Substitutions in an antibody Fv against a Bacillus DUF4183 domain-containing protein

The starting design is an antibody Fv modelled against a DUF4183 domain-containing protein from Bacillus. Its heavy-chain CDR-H3 loop lies along a target strand, while its light-chain loops meet neighbouring strands and a loop. All structures and binding effects here are predicted by computation, not measured in a laboratory.

Target sequence: MALQLMKLALRVTPDVTVEPVSTKYFYVAPTDLDVAASPFAIDAGAFFNDSGNAVTLLDIPANSYVNLSINGVPQMNGMFSYLAGAAGTGNVTINLQPSDTPILAGTPIVLEPV

Starting design: VH: QVQLVQSGAEVKKPGASVKVSCKASGYTFTVYAMHWVRQAPGQGLEWMGYIEADDGDTKYHQNFKDRVTMTRDTSISTAYMELSRLRSDDTAVYYCARLSGPKGVVSHFVYWGQGTTVTVSS VL: DIVMSQSPSSLSASVGDRVTITCKSSQSLSNRKYSNNYLAWYQQKPGKSPKLLIYWASYLASGVPDRFSGSGSGTDFTLTISSLQPEDFATYYCQQSSSGYTFGQGTKLEIK

The predicted pose of the binder on its target:
Amino acid sequence: MALQLMKLALRVTPDVTVEPVSTKYFYVAPTDLDVAASPFAIDAGAFFNDSGNAVTLLDIPANSYVNLSINGVPQMNGMFSYLAGAAGTGNVTINLQPSDTPILAGTPIVLEPV
Amino acid sequence: QVQLVQSGAEVKKPGASVKVSCKASGYTFTVYAMHWVRQAPGQGLEWMGYIEADDGDTKYHQNFKDRVTMTRDTSISTAYMELSRLRSDDTAVYYCARLSGPKGVVSHFVYWGQGTTVTVSS
Amino acid sequence: DIVMSQSPSSLSASVGDRVTITCKSSQSLSNRKYSNNYLAWYQQKPGKSPKLLIYWASYLASGVPDRFSGSGSGTDFTLTISSLQPEDFATYYCQQSSSGYTFGQGTKLEIK
Repeated sequence: MALQLMKLALRVTPDVTVEPVSTKYFYVAPTDLDVAASPFAIDAGAFFNDSGNAVTLLDIPANSYVNLSINGVPQMNGMFSYLAGAAGTGNVTINLQPSDTPILAGTPIVLEPV
Repeated sequence: QVQLVQSGAEVKKPGASVKVSCKASGYTFTVYAMHWVRQAPGQGLEWMGYIEADDGDTKYHQNFKDRVTMTRDTSISTAYMELSRLRSDDTAVYYCARLSGPKGVVSHFVYWGQGTTVTVSS
Repeated sequence: DIVMSQSPSSLSASVGDRVTITCKSSQSLSNRKYSNNYLAWYQQKPGKSPKLLIYWASYLASGVPDRFSGSGSGTDFTLTISSLQPEDFATYYCQQSSSGYTFGQGTKLEIK
């Protein structure tokens, strides 16, 4: 008699649904933000969510990829940094380069963890 | 050109109140918070609190929370700091100061008023 | 409150000297290892308002001579004047903005 691998003749297909969750955080520049005042650290408490309500927390999961856009234009990773957290702790920092033009008043700045 | 111009020197007795004004010019007043910092004679700088110029929301340092009231009048771009129940150790120069960044931006004090000397003596 | 400790409390130096003032915070002033340190340096002359010299530990404020420099991170920070000028005698303050706003007790720089 030879040994045989005993395995279940069973196929398991998990019912997995992937629903992307996108939470966007919005800040609108209240004045021109120019290179001379860069870097800019925008406090977590200054952001609004998708419903236009002030947020209490930048909730950025540790394993997420984070996009920053300025006036709808995605920014390179070297142009910004972020820290998850509540007001006084969390922030988004933007690093304008010497050749950059100002972020004009009224410009939306959007942080999107994905 | 940003300017912060403060009211003149005051002499008060213990137990009285003082109200210092700070008139701002050269920027959109409602965009920036106004901070207050004091300095006793021969001493360092002590942060007292701020007022958000747009909605009047305030944050006070714990040492002053029971005695300080900060207000503003957006129609004349003026912030006010009132300190009540004055003691001799409230004798100081009181500064208004504005951060480099607007509301919501963590920044540093670039613009300072000329200071208002408040003397509390019996 | 974050406590800010400056050293020395006073010093005397000659024109042309290199001067170093230190500031220690009771908590880290950095919000991440790659982010800015929330530390500023101010100069104050007698009877005058403070003047910003350095922001975010190492950035030179507009109109400040390049003989001034800042360094350090986390809890330990340094203001350096590379070649002292007569107009540099003043009191210097560090200030944190990580949690509230707290100033160091000041360092008085006197010219010999």

Numbering is sequential along each chain, not by an antibody scheme. Heavy-chain G104 and V106 form backbone-to-backbone hydrogen bonds with target D43 and A41, respectively, and heavy-chain K103 makes a backbone hydrogen bond to target Y27. Heavy-chain V31 and P102 rest against target P30 and T31, with the proline also reaching target L33. Light-chain N31 and Y38 hydrogen-bond to target N91, while light-chain W56 and Y59 cover target P39.

Each mutant is compared with the baseline, the best design so far. Its substitutions carry forward only if it improves on that baseline.

1. Is heavy-chain G104A + light-chain S98E predicted to be beneficial, detrimental, or neutral? Result: Detrimental. In the baseline, the glycine pairs with the backbone of target D43 and the serine grazes target G88. The mutant cannot be placed reliably, so its contacts are unknown. A side chain at heavy-chain 104 may disturb the backbone pairing, but the new glutamate could also be responsible.

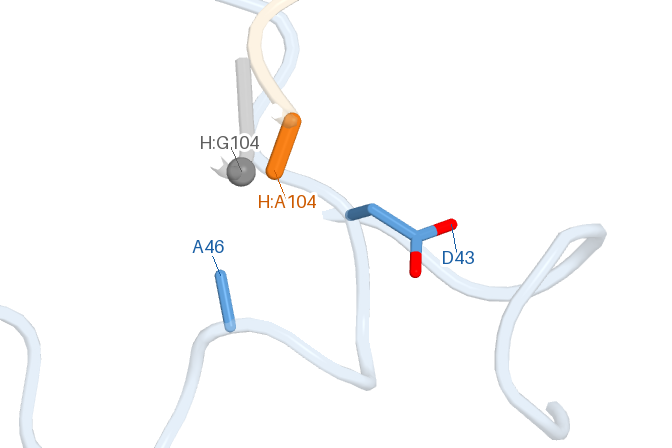
Heavy-chain G104A is shown near target D43 and A46, with the old side chain gray, the new one orange and target residues blue. In every panel, a dashed line is a polar contact in that particular model; some don't hold up in repeat predictions, and the text doesn't count them.

2. Is heavy-chain G104K + light-chain R32Y + light-chain N36H expected to strengthen binding? Result: No, predicted binding gets weaker. The original light-chain residues only brush the target, the arginine at L83 and the asparagine at P39 and T93. No dependable pose emerges for the mutant. Both mutants lacking heavy-chain G104 fare worse, suggesting that its pairing with target D43 needs glycine's small size or flexibility, though neither isolates that substitution.

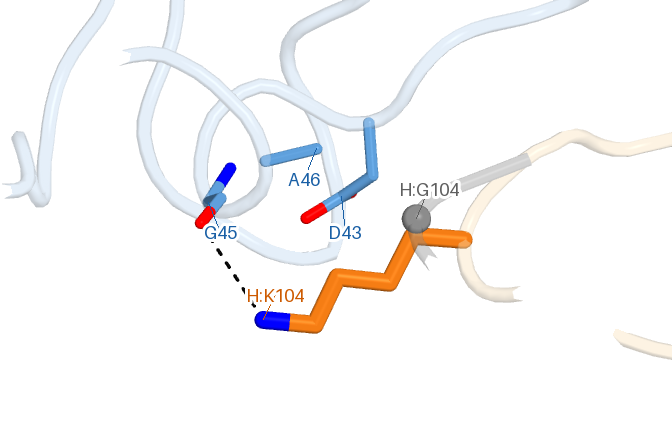
Heavy-chain G104K is shown with target D43, G45 and A46.

3. Does heavy-chain P102K + light-chain N36T count as gain, loss, or neutral for computed binding? Result: Loss. The proline sits against target loop residues P30, T31 and L33, whereas the asparagine makes only glancing contact. The mutant's position on the target is uncertain. A flexible, charged lysine may be a poor replacement for a compact ring that also restrains CDR-H3, although the threonine may contribute.

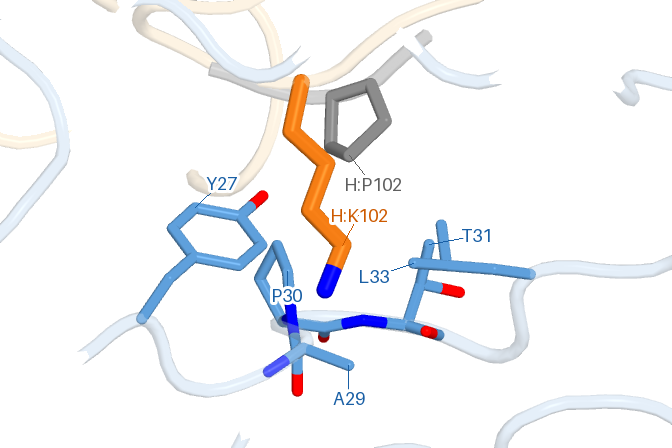
Heavy-chain P102K, laid onto the baseline's pose, is shown with target Y27, A29, P30, T31 and L33.

4. Predicted gain, loss or no change from heavy-chain Y32M + heavy-chain V106K + light-chain S98N? Result: Loss. The tyrosine and serine merely skim target T31 and G88, respectively, but the valine pairs with the backbone of target A41. With no trustworthy pose for the mutant, the cause is unclear. Lysine may support that pairing less well than valine, which favors an extended backbone.

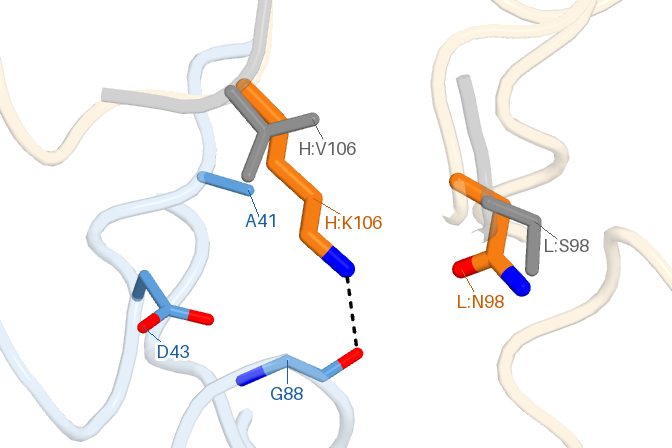
Heavy-chain V106K + light-chain S98N is shown with target A41, D43 and G88.

5. Which label fits the prediction for heavy-chain V106I: beneficial, detrimental, or neutral? Result: Beneficial. Isoleucine keeps valine's backbone hydrogen bond with target A41 and adds packing against target A41, D43 and N91. Its extra carbon probably reaches surface that valine leaves uncovered, while preserving the branched shape that suits a strand. This mutant becomes the baseline.

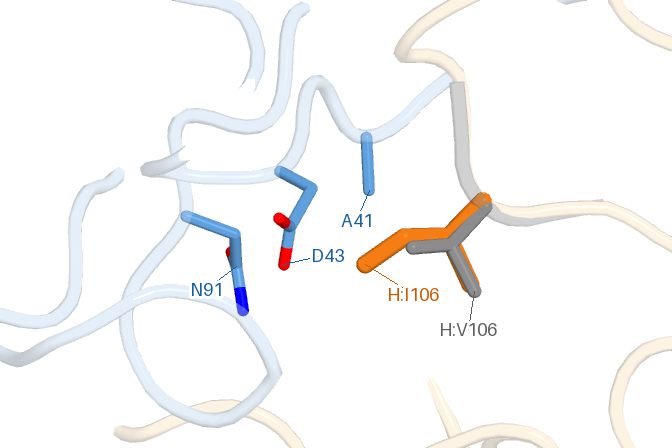
Heavy-chain V106I is shown with target A41, D43 and N91.

6. Does heavy-chain V31H + light-chain S35I strengthen modelled binding? Result: No, it is predicted to weaken. The valine lies against target P30 and T31, and the serine lightly touches target S81 and T93. The mutant has no reliable placement. Both replacements are larger, so either might crowd the interface, but their effects cannot be separated.

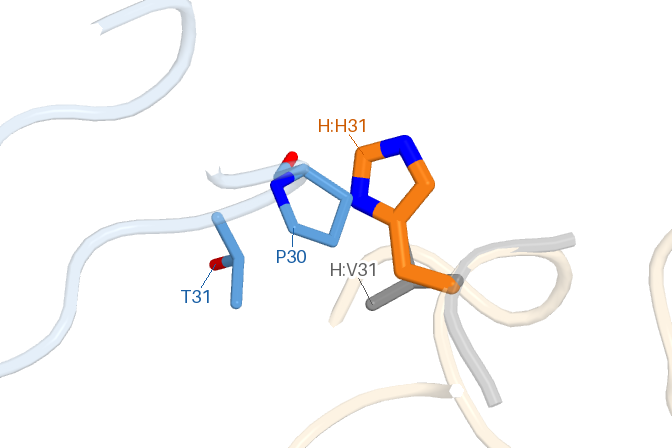
Heavy-chain V31H is shown with target P30 and T31.

7. Is light-chain N36D + light-chain W56M a gain, a loss, or neutral for predicted binding? Result: Neutral. Where the asparagine rests on target P39, the aspartate hydrogen-bonds to target S81 and lies against T93. Methionine keeps tryptophan's contact with target P39 but loses F40. Elsewhere, heavy-chain V105 picks up target F40, and light-chain K33 bonds to target Y82. These changes may offset one another, and the baseline stays.

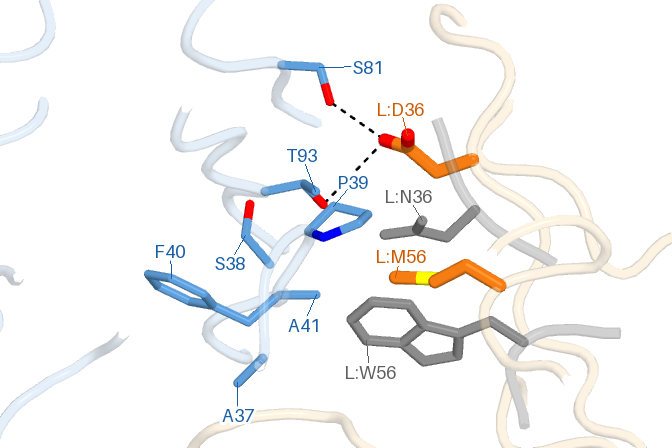
Light-chain N36D + light-chain W56M is shown with target A37, S38, P39, F40, A41, S81 and T93.

8. Gain, loss or no change in computed binding from heavy-chain I106W + light-chain S97F? Result: A large gain. Tryptophan retains isoleucine's backbone bond and packing, extends to target G88 and T89, and adds a hydrogen bond to target D43. Heavy-chain V105 gains contact with target F40 and I42, and light-chain N36 bonds to target S81. Heavy-chain K103 loses its bond to target Y27, and light-chain Y38 its packing on target A41. Neither residue at light-chain 97 contacts the target consistently, so tryptophan's broad ring and hydrogen-bond donor are the likelier cause, although phenylalanine could act indirectly. Both substitutions enter the baseline.

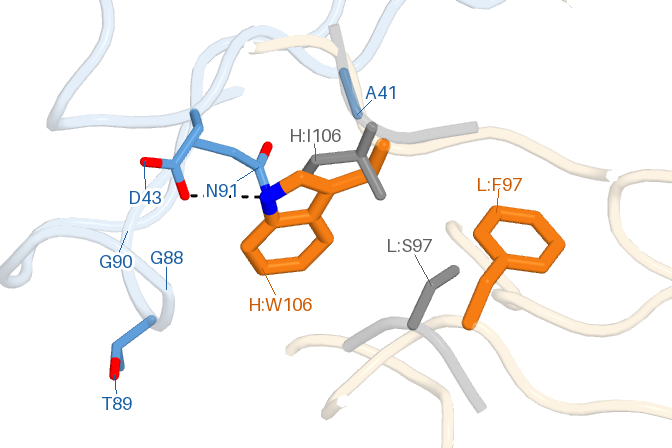
Heavy-chain I106W + light-chain S97F is shown with target A41, D43, G88, T89, G90 and N91.

9. Is heavy-chain G101Q + heavy-chain V105L + heavy-chain W106I predicted to be beneficial, detrimental, or neutral? Result: Beneficial. Where glycine has no steady contact, glutamine hydrogen-bonds to the backbone of target A37 and leans on F40. Leucine extends valine's coverage of target F40 and I42 to Y27, L33 and A41, a largely hydrophobic patch. Returning to isoleucine gives up tryptophan's extra contacts. Meanwhile, heavy-chain K103 regains target Y27, light-chain N31 bonds to target S81, and heavy-chain V31 loses target P30. Glutamine and leucine may outweigh a cost at heavy-chain 106, so this does not show that isoleucine beats tryptophan. All three carry forward.

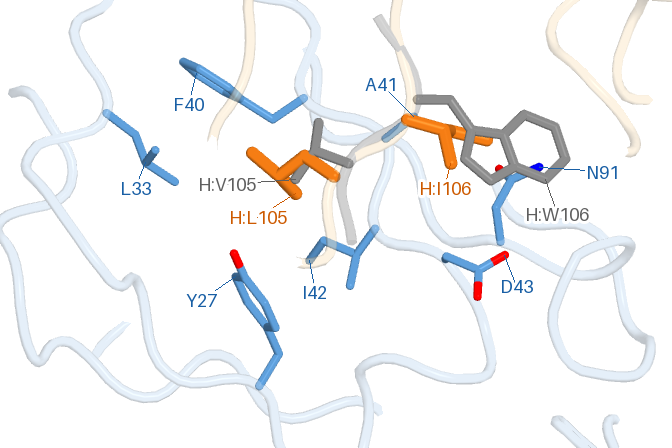
Heavy-chain V105L + heavy-chain W106I is shown with target Y27, L33, F40, A41, I42, D43 and N91.

10. Does light-chain R32N + light-chain Y38F strengthen predicted binding? Result: Yes, it does. The arginine has no lasting contact, and the asparagine only grazes target S81. Phenylalanine gives up tyrosine's hydrogen bonds to target N91 and T93 and settles against A41. Light-chain N36 gains packing on target P39, while heavy-chain L105, heavy-chain I106 and light-chain N31 each lose some. A nonpolar ring may suit the target alanine, but the contacts do not clearly explain the improvement. Both substitutions join the baseline.

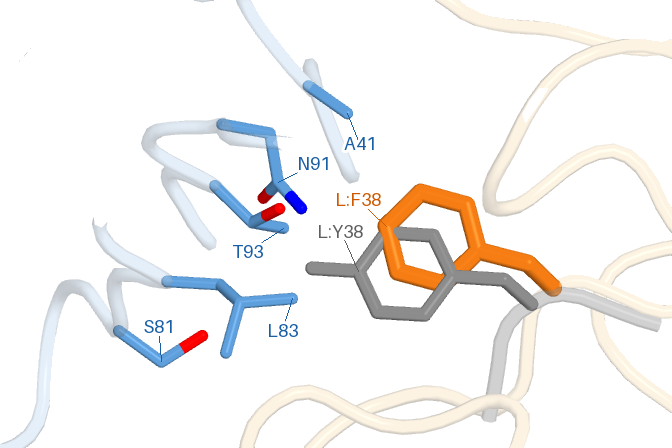
Light-chain Y38F is shown with target A41, S81, L83, N91 and T93.

11. Should light-chain G100L be labelled gain, loss, or neutral for modelled binding? Result: Neutral. Glycine and leucine alike only skim target G88, although light-chain W56 gains contact with target A41. The added hydrophobic side chain apparently finds little target surface to cover. The baseline is unchanged.

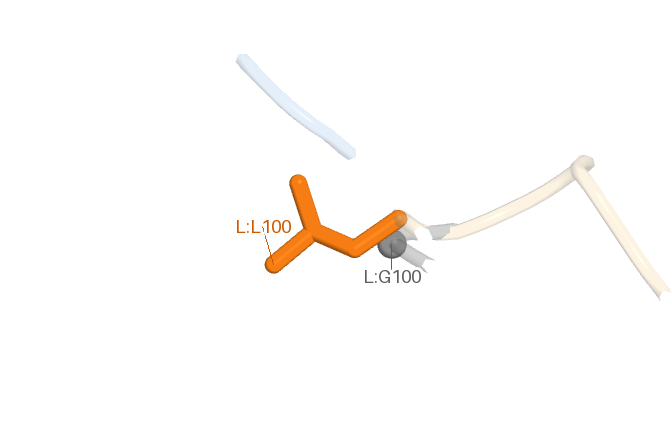
Light-chain G100L is shown with no target residue close enough to draw.

12. Predicted gain, loss or no change from heavy-chain P102N? Result: Essentially no change. Proline's packing against target P30, T31 and L33 gives way to a hydrogen bond with T31. Heavy-chain V31, Q101 and K103 lose contacts, while heavy-chain I106 reaches target N91 and light-chain S99 bonds to target T89. A small polar residue seems able to compensate, so proline is not essential here. The baseline keeps it nonetheless.

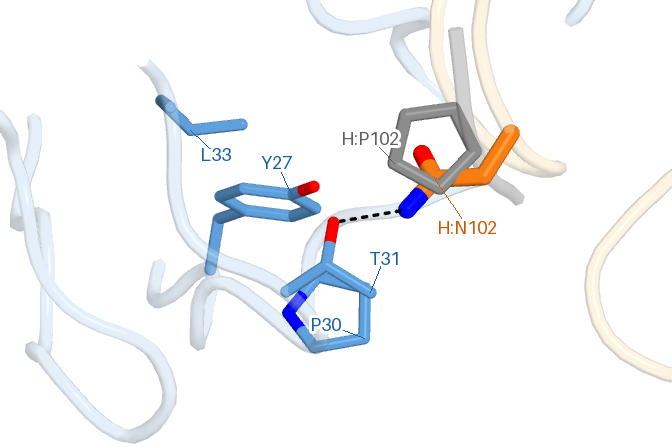
Heavy-chain P102N is shown with target Y27, P30, T31 and L33.

13. Is the computed effect of light-chain S35T beneficial, detrimental, or neutral? Result: Neutral. Serine brushes target S81, and threonine brushes both S81 and N95. Heavy-chain I106 and light-chain N31 gain contacts as heavy-chain P102, K103 and L105 lose some. This peripheral position appears to accept either small hydroxyl side chain, and the baseline stands.

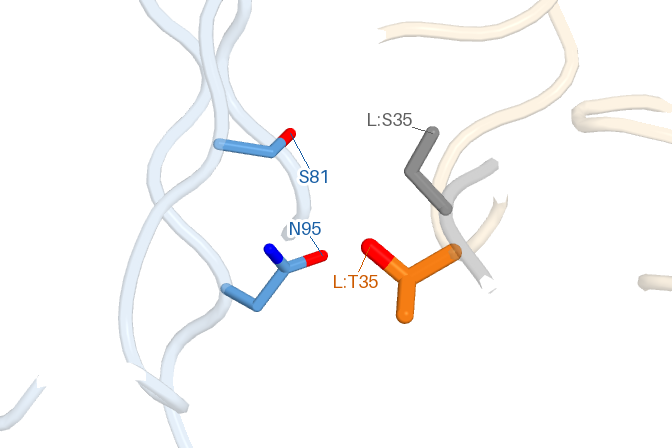
Light-chain S35T is shown with target S81 and N95.

14. Is light-chain W56Y + light-chain G100T expected to strengthen binding? Result: No, predicted binding gets weaker. Tyrosine loses tryptophan's packing on target P39 and scarcely reaches A41, while threonine loses glycine's faint contact with target G88. Reduced coverage of target P39 is the likelier cause, since methionine preserves that contact in a neutral mutant, but neither substitution is tested alone.

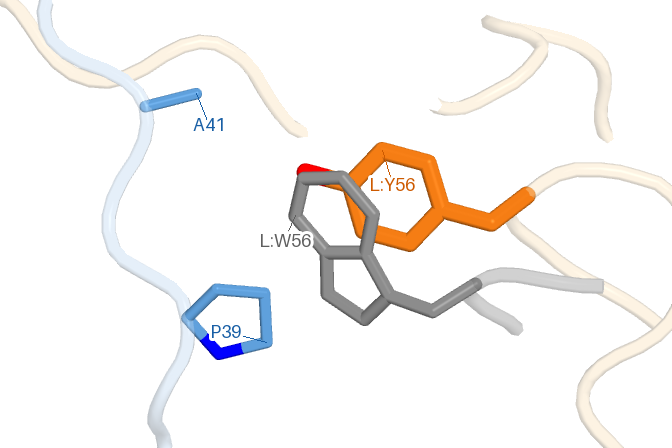
Light-chain W56Y is shown with target P39 and A41.

The best design overall is mutant 10, which differs from the start by heavy-chain G101Q + V105L + V106I and light-chain R32N + Y38F + S97F. It is predicted to bind far better than the starting design, and its interface is modelled with confidence.

Final design: VH: QVQLVQSGAEVKKPGASVKVSCKASGYTFTVYAMHWVRQAPGQGLEWMGYIEADDGDTKYHQNFKDRVTMTRDTSISTAYMELSRLRSDDTAVYYCARLSQPKGLISHFVYWGQGTTVTVSS VL: DIVMSQSPSSLSASVGDRVTITCKSSQSLSNNKYSNNFLAWYQQKPGKSPKLLIYWASYLASGVPDRFSGSGSGTDFTLTISSLQPEDFATYYCQQFSSGYTFGQGTKLEIK

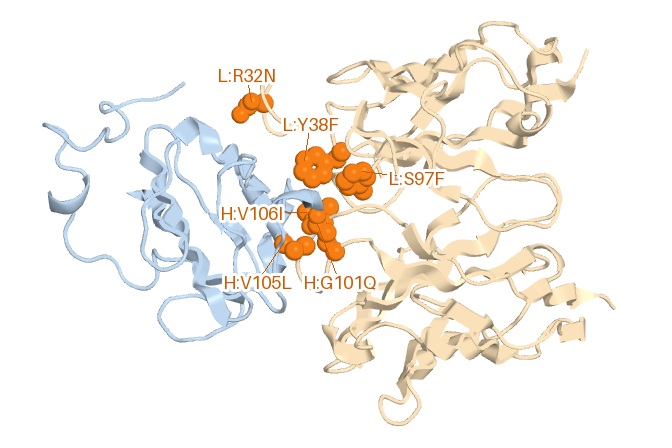
The whole final complex is shown with the target pale blue, the binder pale orange and the side chains that differ from the start as orange spheres.

Against this target, the predictions favor a CDR-H3 that pairs backbone to backbone with target A41 and D43, using glycine at heavy-chain 104 and a large hydrophobic residue, isoleucine or tryptophan, at heavy-chain 106. They also favor leucine at heavy-chain 105 over target Y27, L33, F40 and I42, together with glutamine at heavy-chain 101 bonding to the backbone of target A37 and P39. Heavy-chain 102 accepts proline or asparagine beside target T31.

The favored light chain has N31 hydrogen-bonding to target S81 and N91, while the rings of light-chain W56 and Y59 cover target P39 and light-chain F38 meets target A41. The predictions argue against replacing heavy-chain G104, placing lysine at heavy-chain 102 or 106, combining bulkier residues at heavy-chain 31 and light-chain 35, or losing the packing between light-chain 56 and target P39. Each of these cautions rests on mutants with several substitutions.